# Editing a minibinder against holo-[acyl-carrier-protein] synthase

A tyrosine sits on a strand of holo-[acyl-carrier-protein] synthase, offering an aromatic ring and a hydroxyl amid largely hydrophobic neighbours. This surface is the target of a 71-residue minibinder.

Target sequence: MLSAPNRKRSPVQIKGCGVDLIEVARIAGAIKKEKFRQRVYTARERHELKTKRAESWAARFAAKEAVMKALGRGFGQGVSFLDIEISQDEWGKPQVHLQGRTLKLAETLGVGQLFLSLSHTKDLAIAYVIALGEE

Starting binder: SSLASILDKDGNLKKKLTKEEVKLLKKLKKALEKVAKDIYEQLKSAGFEGMTAEEWVAFVKAQFKEALAKQ

Computed backbone of the complex, before any changes:
């Protein structure tokens, strides 16, 4: 087996990762309730999603769950849905923005960047998140 | 055609799947491979050098199995 010659140290390290799956039908039912929408999605997200199918809502829900997992936190451990905002950049690629207590936690853990990937079938949404930081 | 349909009451994959449940599982596998590849490309673009593609795929598969068991 040949090894790579003169390997350089990576300037970034994986600080955590998370994967989440959610049934679209569950979210389709839950988003009928205004209180659920307000507890989980930011005002910006609700505005962007109001013209979208349930799959889009479910994908963002899964993304928020995956972020919490990537930070190593469960429900009620210094993270919340409203601190995590999912958007799209100018090329349509999903992005994660943290605020509030969840942003503070990420900074304490040495997380400088989150990578996110989303996909779905008609029945399920899948999100995968990597938390990156410097050595 | 739902996640509950491919799991038994303990949350494990059923031992026997219908033809439609097999199709759902194949779509899930394809979706997982898509997100795994996308993340790996982002990691490489950011200068990450700590894992080979094979190590990454194995890592993502382990995470996915854990997520399925949670459902």
């Amino acid at each position: 087996m040949l090894s790579a010659p003169n390997r350089k140290r990576s300037p970034v390290q994986i600080k955590g990762c998370g994967v989440d799956l959610i049934e679209v039908a569950r979210i389709a039912g839950a988003i009928k309730k205004e209180k659920f929408r307000q507890r989980v999605y930011t005002a910006r997200e609700r505005h962007e999603l109001k013209t979208k199918r349930a799959e889009s809502w479910a994908a963002r829900f899964a993304a928020k769950e995956a972020v919490m997992k990537a930070l190593g936190r469960g429900f009620g451990q210094g993270v919340s849905f409203l601190d995590i905002e999912i958007s799209q950049d100018e090329w349509g690629k999903p992005q994660v923005h943290l605020q509030g207590r969840t942003l503070k936690l990420a900074e304490t853990l040495g997380v400088g960047q989150l990578f996110l990937s989303l996909s779905h079938t008609k029945d399920l949404a899948i999100a995968y998140v990597i938390a990156l930081g410097e050595e | 055609s739902s996640l509950a349909s491919i799991l038994d009451k303990d949350g494990n994959l059923k031992k026997k799947l219908t033809k439609e449940e097999v199709k759902l599982l194949k779509k899930l596998k394809k979706a997982l491979e898509k997100v795994a590849k996308d993340i790996y490309e982002q990691l490489k673009s950011a200068g990450f050098e700590g894992m080979t593609a094979e190590e990454w795929v194995a890592f993502v598969k382990a995470q996915f199995k854990e997520a399925l068991a949670k459902q």

Every structure and outcome here is a computed estimate, plausible perhaps, but never measured.

The binder lays two helices across the target's strands, and both reach that tyrosine, Tyr128. Each candidate edits the working design, meaning the best binder so far.

## Ser1→Asn

Q: How would you characterise the impact of Ser1→Asn on the bound state?

A: It is predicted to be essentially unaltered. At the binder's tip, serine grazes target Asp123, whereas asparagine grazes target Glu23. Binder Leu28 gains contact with target Leu21, to no clear benefit. Serine stays.

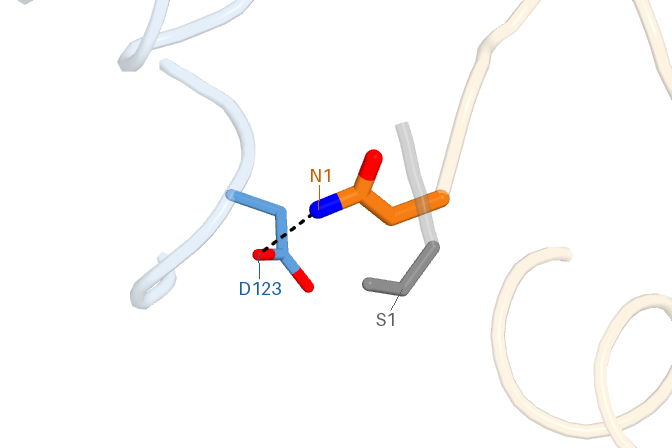
Ser1→Asn near target Asp123, with the old side chain gray, the new one orange and target residues blue. In every panel, a dashed line is a polar contact in that particular model; a bond that most other predictions lack is treated as absent in the text.

## Ser1→Gln

Q: Does Ser1→Gln weaken or strengthen the binder's grip?

A: Neither, the modelled grip is about the same. The longer amide only brushes target Glu23 and Asp123, and binder Leu28 again meets target Leu21. The starting design stands.

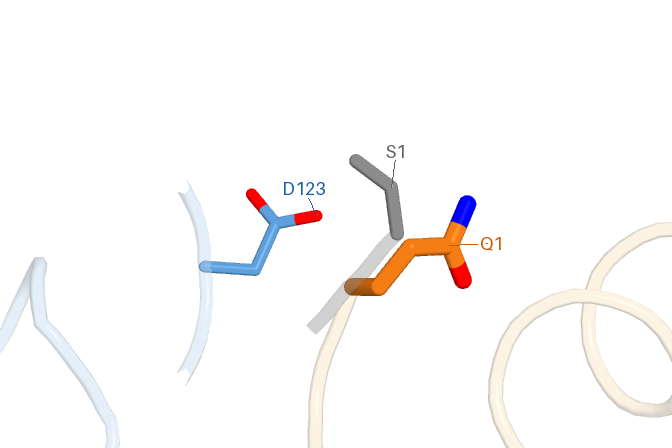
Ser1→Gln near target Asp123.

## Leu43→Phe

Q: Would you expect Leu43→Phe to help the binder engage?

A: No, it is predicted to hinder engagement. This first-helix leucine rests against target Phe115 and Leu132, while phenylalanine keeps only Phe115. A branched side chain probably fits here better than a flat ring, and leucine stays.

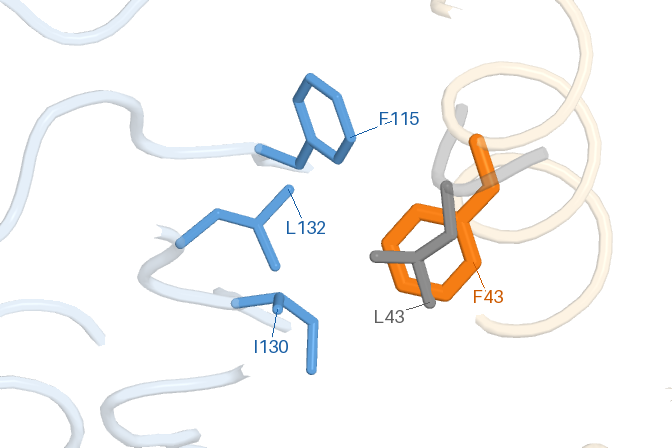
Leu43→Phe with target Phe115, Ile130 and Leu132.

## Phe48→Trp

Q: What does Phe48→Trp do to the bound state?

A: It is predicted to stabilise it. From the loop between the helices, phenylalanine touches target Ile14. Tryptophan also covers target Pro5 and Val12 and hydrogen-bonds to target Asn6. Binder Met51 and Phe59 now reach target Pro5, and binder Phe64 reaches target Val19. The larger ring plausibly buries more hydrophobic surface. Trp48 enters the working design.

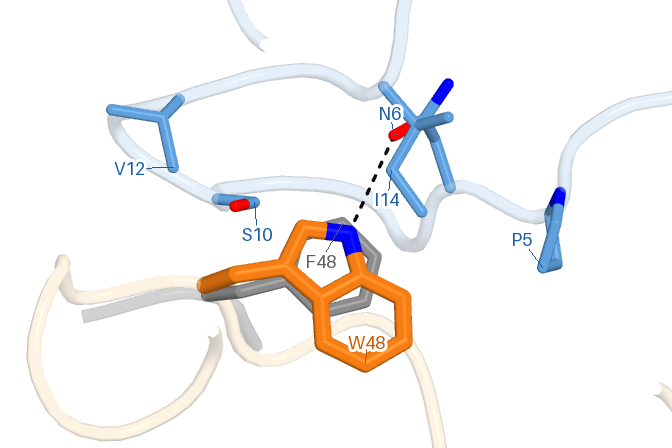
Phe48→Trp with target Pro5, Asn6, Ser10, Val12 and Ile14.

## Glu55→Gln

Q: Is the grip weaker or stronger with Glu55→Gln?

A: Neither, by prediction. Neutralising this second-helix glutamate removes its salt bridge to target Arg7. Binder Asp38 also loses its bridge to target Lys93, and binder Val35 leaves target Leu118. These charge pairs may add little because water competes for them. Glutamate stays.

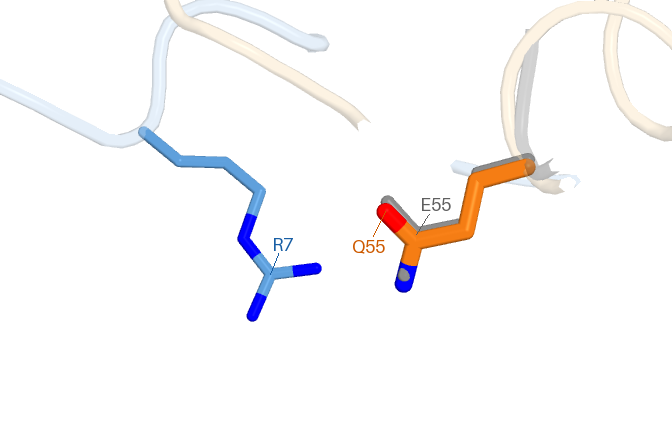
Glu55→Gln beside target Arg7.

## Gln42→Leu

Q: Should Gln42→Leu help engagement?

A: No, modelled engagement seems unaffected. Leucine keeps this first-helix position against target Phe115 but cannot make glutamine's hydrogen bond to the backbone of target Leu116. Binder Asp38, Trp48 and Met51 also lose their links to target Lys93, Asn6 and Pro5, respectively. Hydrophobic burial may offset the losses. The edit is set aside.

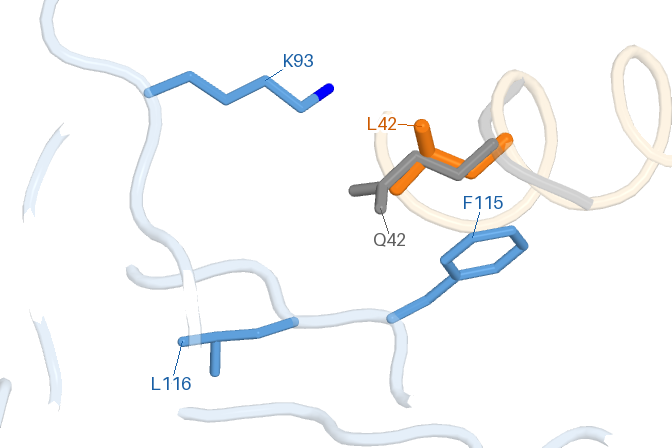
Gln42→Leu with target Lys93, Phe115 and Leu116.

## Glu55→Asn

Q: How does the bound state respond to Glu55→Asn?

A: Its computed stability hardly moves. The shorter amide gives up the bridge to target Arg7, and the same links from binder Asp38, Trp48 and Met51 lapse. Binder Ser1 and Ser2 gain hydrogen bonds to target Glu23. Glu55 remains, although both replacements suggest its charge is dispensable.

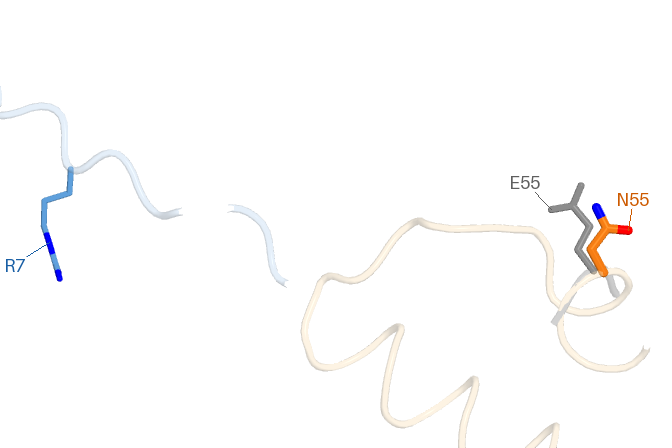
Glu55→Asn beside target Arg7.

## Leu68→Pro

Q: Could you say whether Leu68→Pro loosens or tightens the grip?

A: It greatly loosens the predicted grip. Leucine only skims target Leu21, and proline makes no lasting contact. Binder Phe64 loses target Val19, though binder Ser2 bonds to target Glu23. Proline lacks the backbone hydrogen a helix relies on, so it may distort the end of the second helix. Leucine stays.

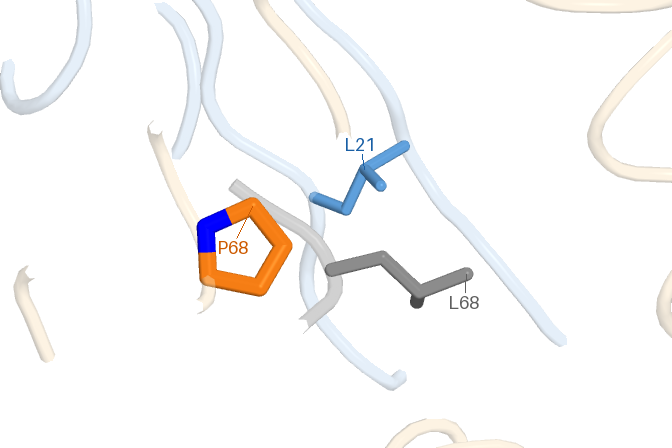
Leu68→Pro near target Leu21.

## Gln63→Met

Q: Would Gln63→Met help the binder engage the target?

A: No, it is expected to hinder engagement severely. This second-helix glutamine lies against target Tyr128 and hydrogen-bonds to it. Methionine touches target Cys17, Gly18 and Val19 as well as the tyrosine, but forfeits the bond. Wider contact apparently cannot replace a well-placed polar partner. Glutamine stays.

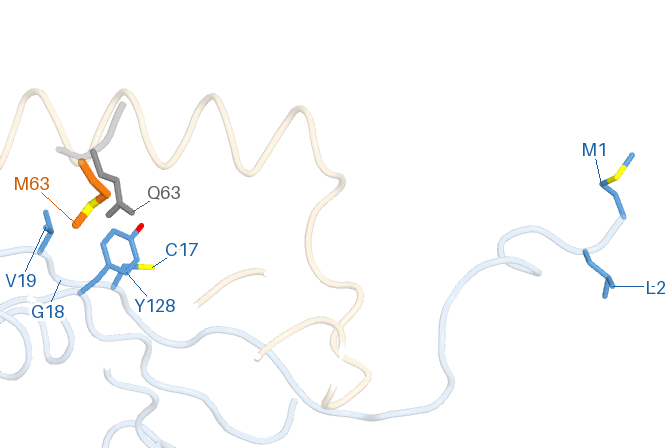
Gln63→Met with target residues including Cys17, Gly18, Val19 and Tyr128.

## Trp56→Met

Q: How would you describe the effect of Trp56→Met on the bound state?

A: It is predicted to be greatly destabilised. From the second helix, tryptophan spans target Ile14, Tyr128 and Ile130. With methionine the binder cannot be placed reliably, so its contacts are unknown. A slim, flexible chain presumably cannot stand in for the broad ring. Tryptophan stays.

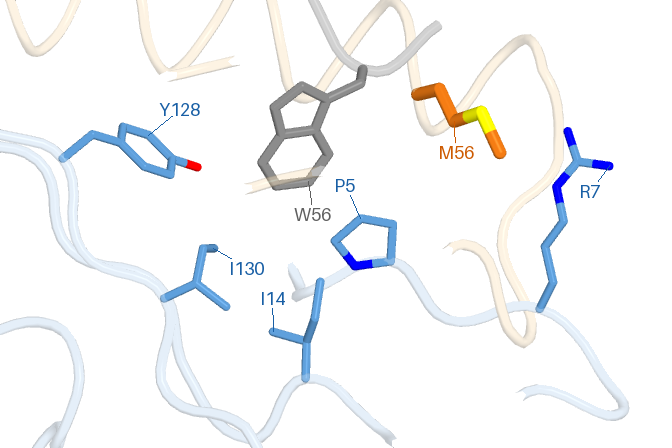
Trp56→Met, laid onto the working design's pose, with target Pro5, Arg7, Ile14, Tyr128 and Ile130.

## Leu24→Val and Lys27→Glu

Q: Do Leu24→Val and Lys27→Glu together weaken or strengthen the grip?

A: They strengthen the predicted grip. In the first helix, valine gives up leucine's faint contact with target Leu124, while glutamate settles against target Thr121, where lysine had no steady partner. Binder Leu3, Trp48 and Met51 lose links to target Leu21, Asn6 and Pro5, respectively. A negative charge may suit the target loop carrying Lys122, but neither edit is tested alone. Both join the working design.

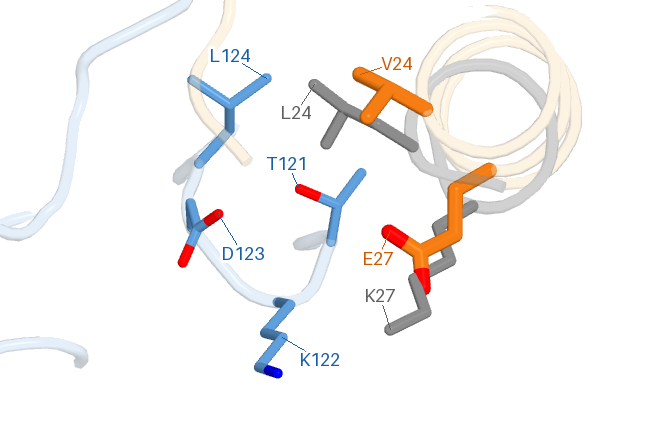
Leu24→Val and Lys27→Glu with target Thr121, Lys122, Asp123 and Leu124.

## Ala31→Glu

Q: Do you expect Ala31→Glu to aid engagement?

A: No, predicted engagement suffers. This first-helix alanine lightly touches target Ser119, His120, Thr121 and Ile126. Glutamate presses against Ser119 and Ile126 and hydrogen-bonds to the serine. Binder Leu3 and Leu28 gain contacts too, but binder Glu27 loses target Thr121 and binder Val35 loses target Ser119. The larger, charged side chain may crowd its neighbours. Alanine stays.

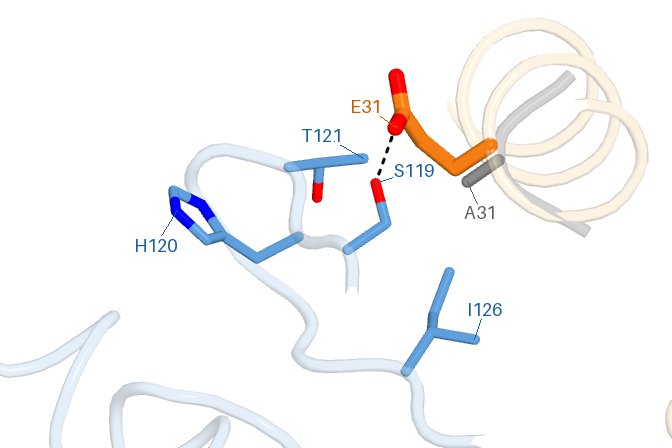
Ala31→Glu with target Ser119, His120, Thr121 and Ile126.

## Leu28→His and Asp38→Asn

Q: What is the impact of Leu28→His with Asp38→Asn on the bound state?

A: The modelled complex is strongly destabilised. Both edits lie in the first helix. Leucine grazes target Leu21, Thr121, Leu124 and Ile126, whereas histidine leans on Leu124. Asparagine keeps aspartate's hydrogen bond to target Ser117. Binder Glu27 loses target Thr121, while binder Trp48 and Met51 regain target Asn6 and Pro5. These contacts explain neither the size of the drop nor which edit causes it. Neither is kept.

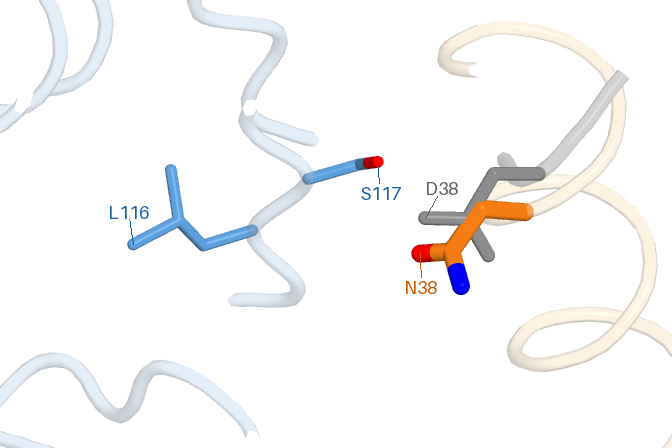
Asp38→Asn with target Leu116 and Ser117.

## Ser1→Thr and Phe64→Gln

Q: Is the grip firmer or looser with Ser1→Thr and Phe64→Gln?

A: Looser, in the prediction. Threonine hydrogen-bonds to target Glu23, where serine had no steady contact. In the second helix, glutamine abandons phenylalanine's hold on target Val19, Leu21 and Ile126. Binder Trp56 loses target Ile14 and Tyr128, binder Leu43 shifts partners, and binder Trp48 and Ala67 gain contacts. Uncovering a hydrophobic patch is the likelier cause, although the edits are not separated. Both are dropped.

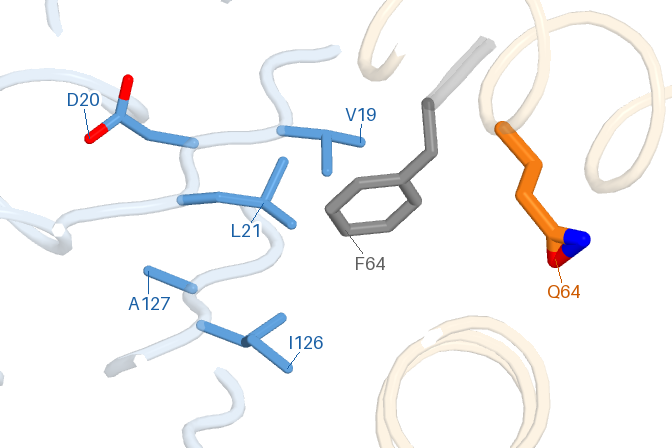
Phe64→Gln with target Val19, Asp20, Leu21, Ile126 and Ala127.

## Leu32→Arg

Q: Would you expect Leu32→Arg to help engagement?

A: Yes, it is predicted to help. This first-helix leucine scarcely reaches target Ile126, and arginine has no steady target partner, so its own contacts do not explain the gain. Elsewhere, binder Lys34 hydrogen-bonds to the backbone of target Leu118, and binder Trp48 and Ala67 meet target Leu132 and Val19, respectively. Binder Phe64 loses target Leu21. The helices may settle a little differently. Arg32 enters the working design.

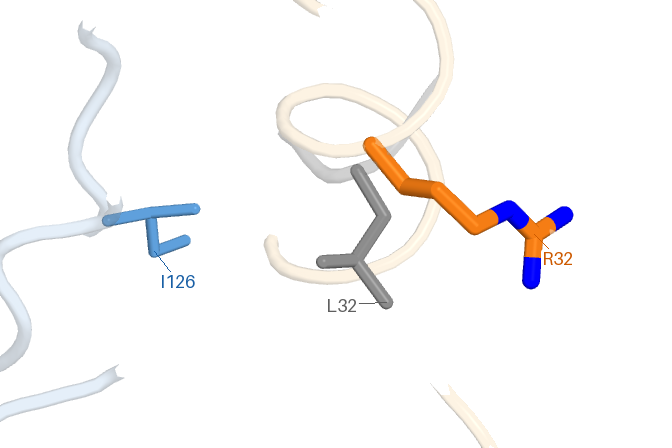
Leu32→Arg near target Ile126.

## Asp10→Asn

Q: How would you characterise the bound state after Asp10→Asn?

A: It is computed to be about as stable as before. Neither side chain makes lasting contact with the target from this binder loop, so the charge probably matters little. Aspartate stays.

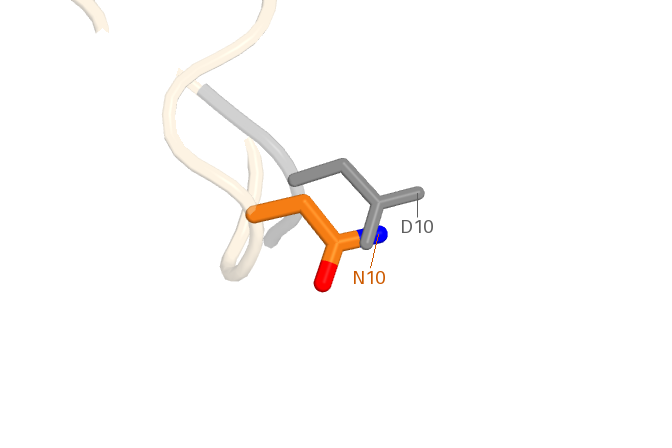
Asp10→Asn, with no target residue close enough to draw.

## The resulting design

The best design overall carries Leu24→Val, Lys27→Glu, Leu32→Arg and Phe48→Trp. It is predicted to bind far better than the starting design, and its interface is modelled with confidence.

Final binder: SSLASILDKDGNLKKKLTKEEVKVLKELKKAREKVAKDIYEQLKSAGWEGMTAEEWVAFVKAQFKEALAKQ

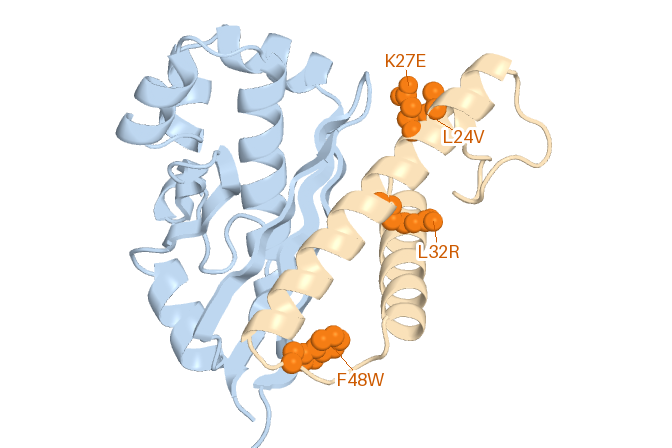
The whole final complex, with the target pale blue, the binder pale orange and side chains that differ from the start as orange spheres.

## What this target wants

The predictions favour broad hydrophobic cover of the target's strands. Binder Trp48 covers target Val12, Ile14 and Leu132, binder Trp56 spans target Ile14, Tyr128 and Ile130, and binder Phe64 covers target Val19 and Ile126. The first helix supplies aliphatic Val35, Ile39 and Leu43 along the target strand running from Phe115 to Ser119.

Among polar contacts, the clearest preference is for binder Gln63, hydrogen-bonded to target Tyr128. The final model also pairs binder Asp38 with target Lys93 and Ser117, and binder Glu27 and Lys34 with the backbones of target Lys122 and Leu118, respectively, though none of these is tested alone. Binder positions 1, 10, 42 and 55 tolerate the single edits tried, and position 32 favours arginine over leucine without steady target contact.

In the binder, the predictions argue against phenylalanine at 43, glutamate at 31, methionine at 56 or 63 and proline at 68. Less certainly, since those edits come paired with others, they also discourage polar replacements for Leu28 and Phe64.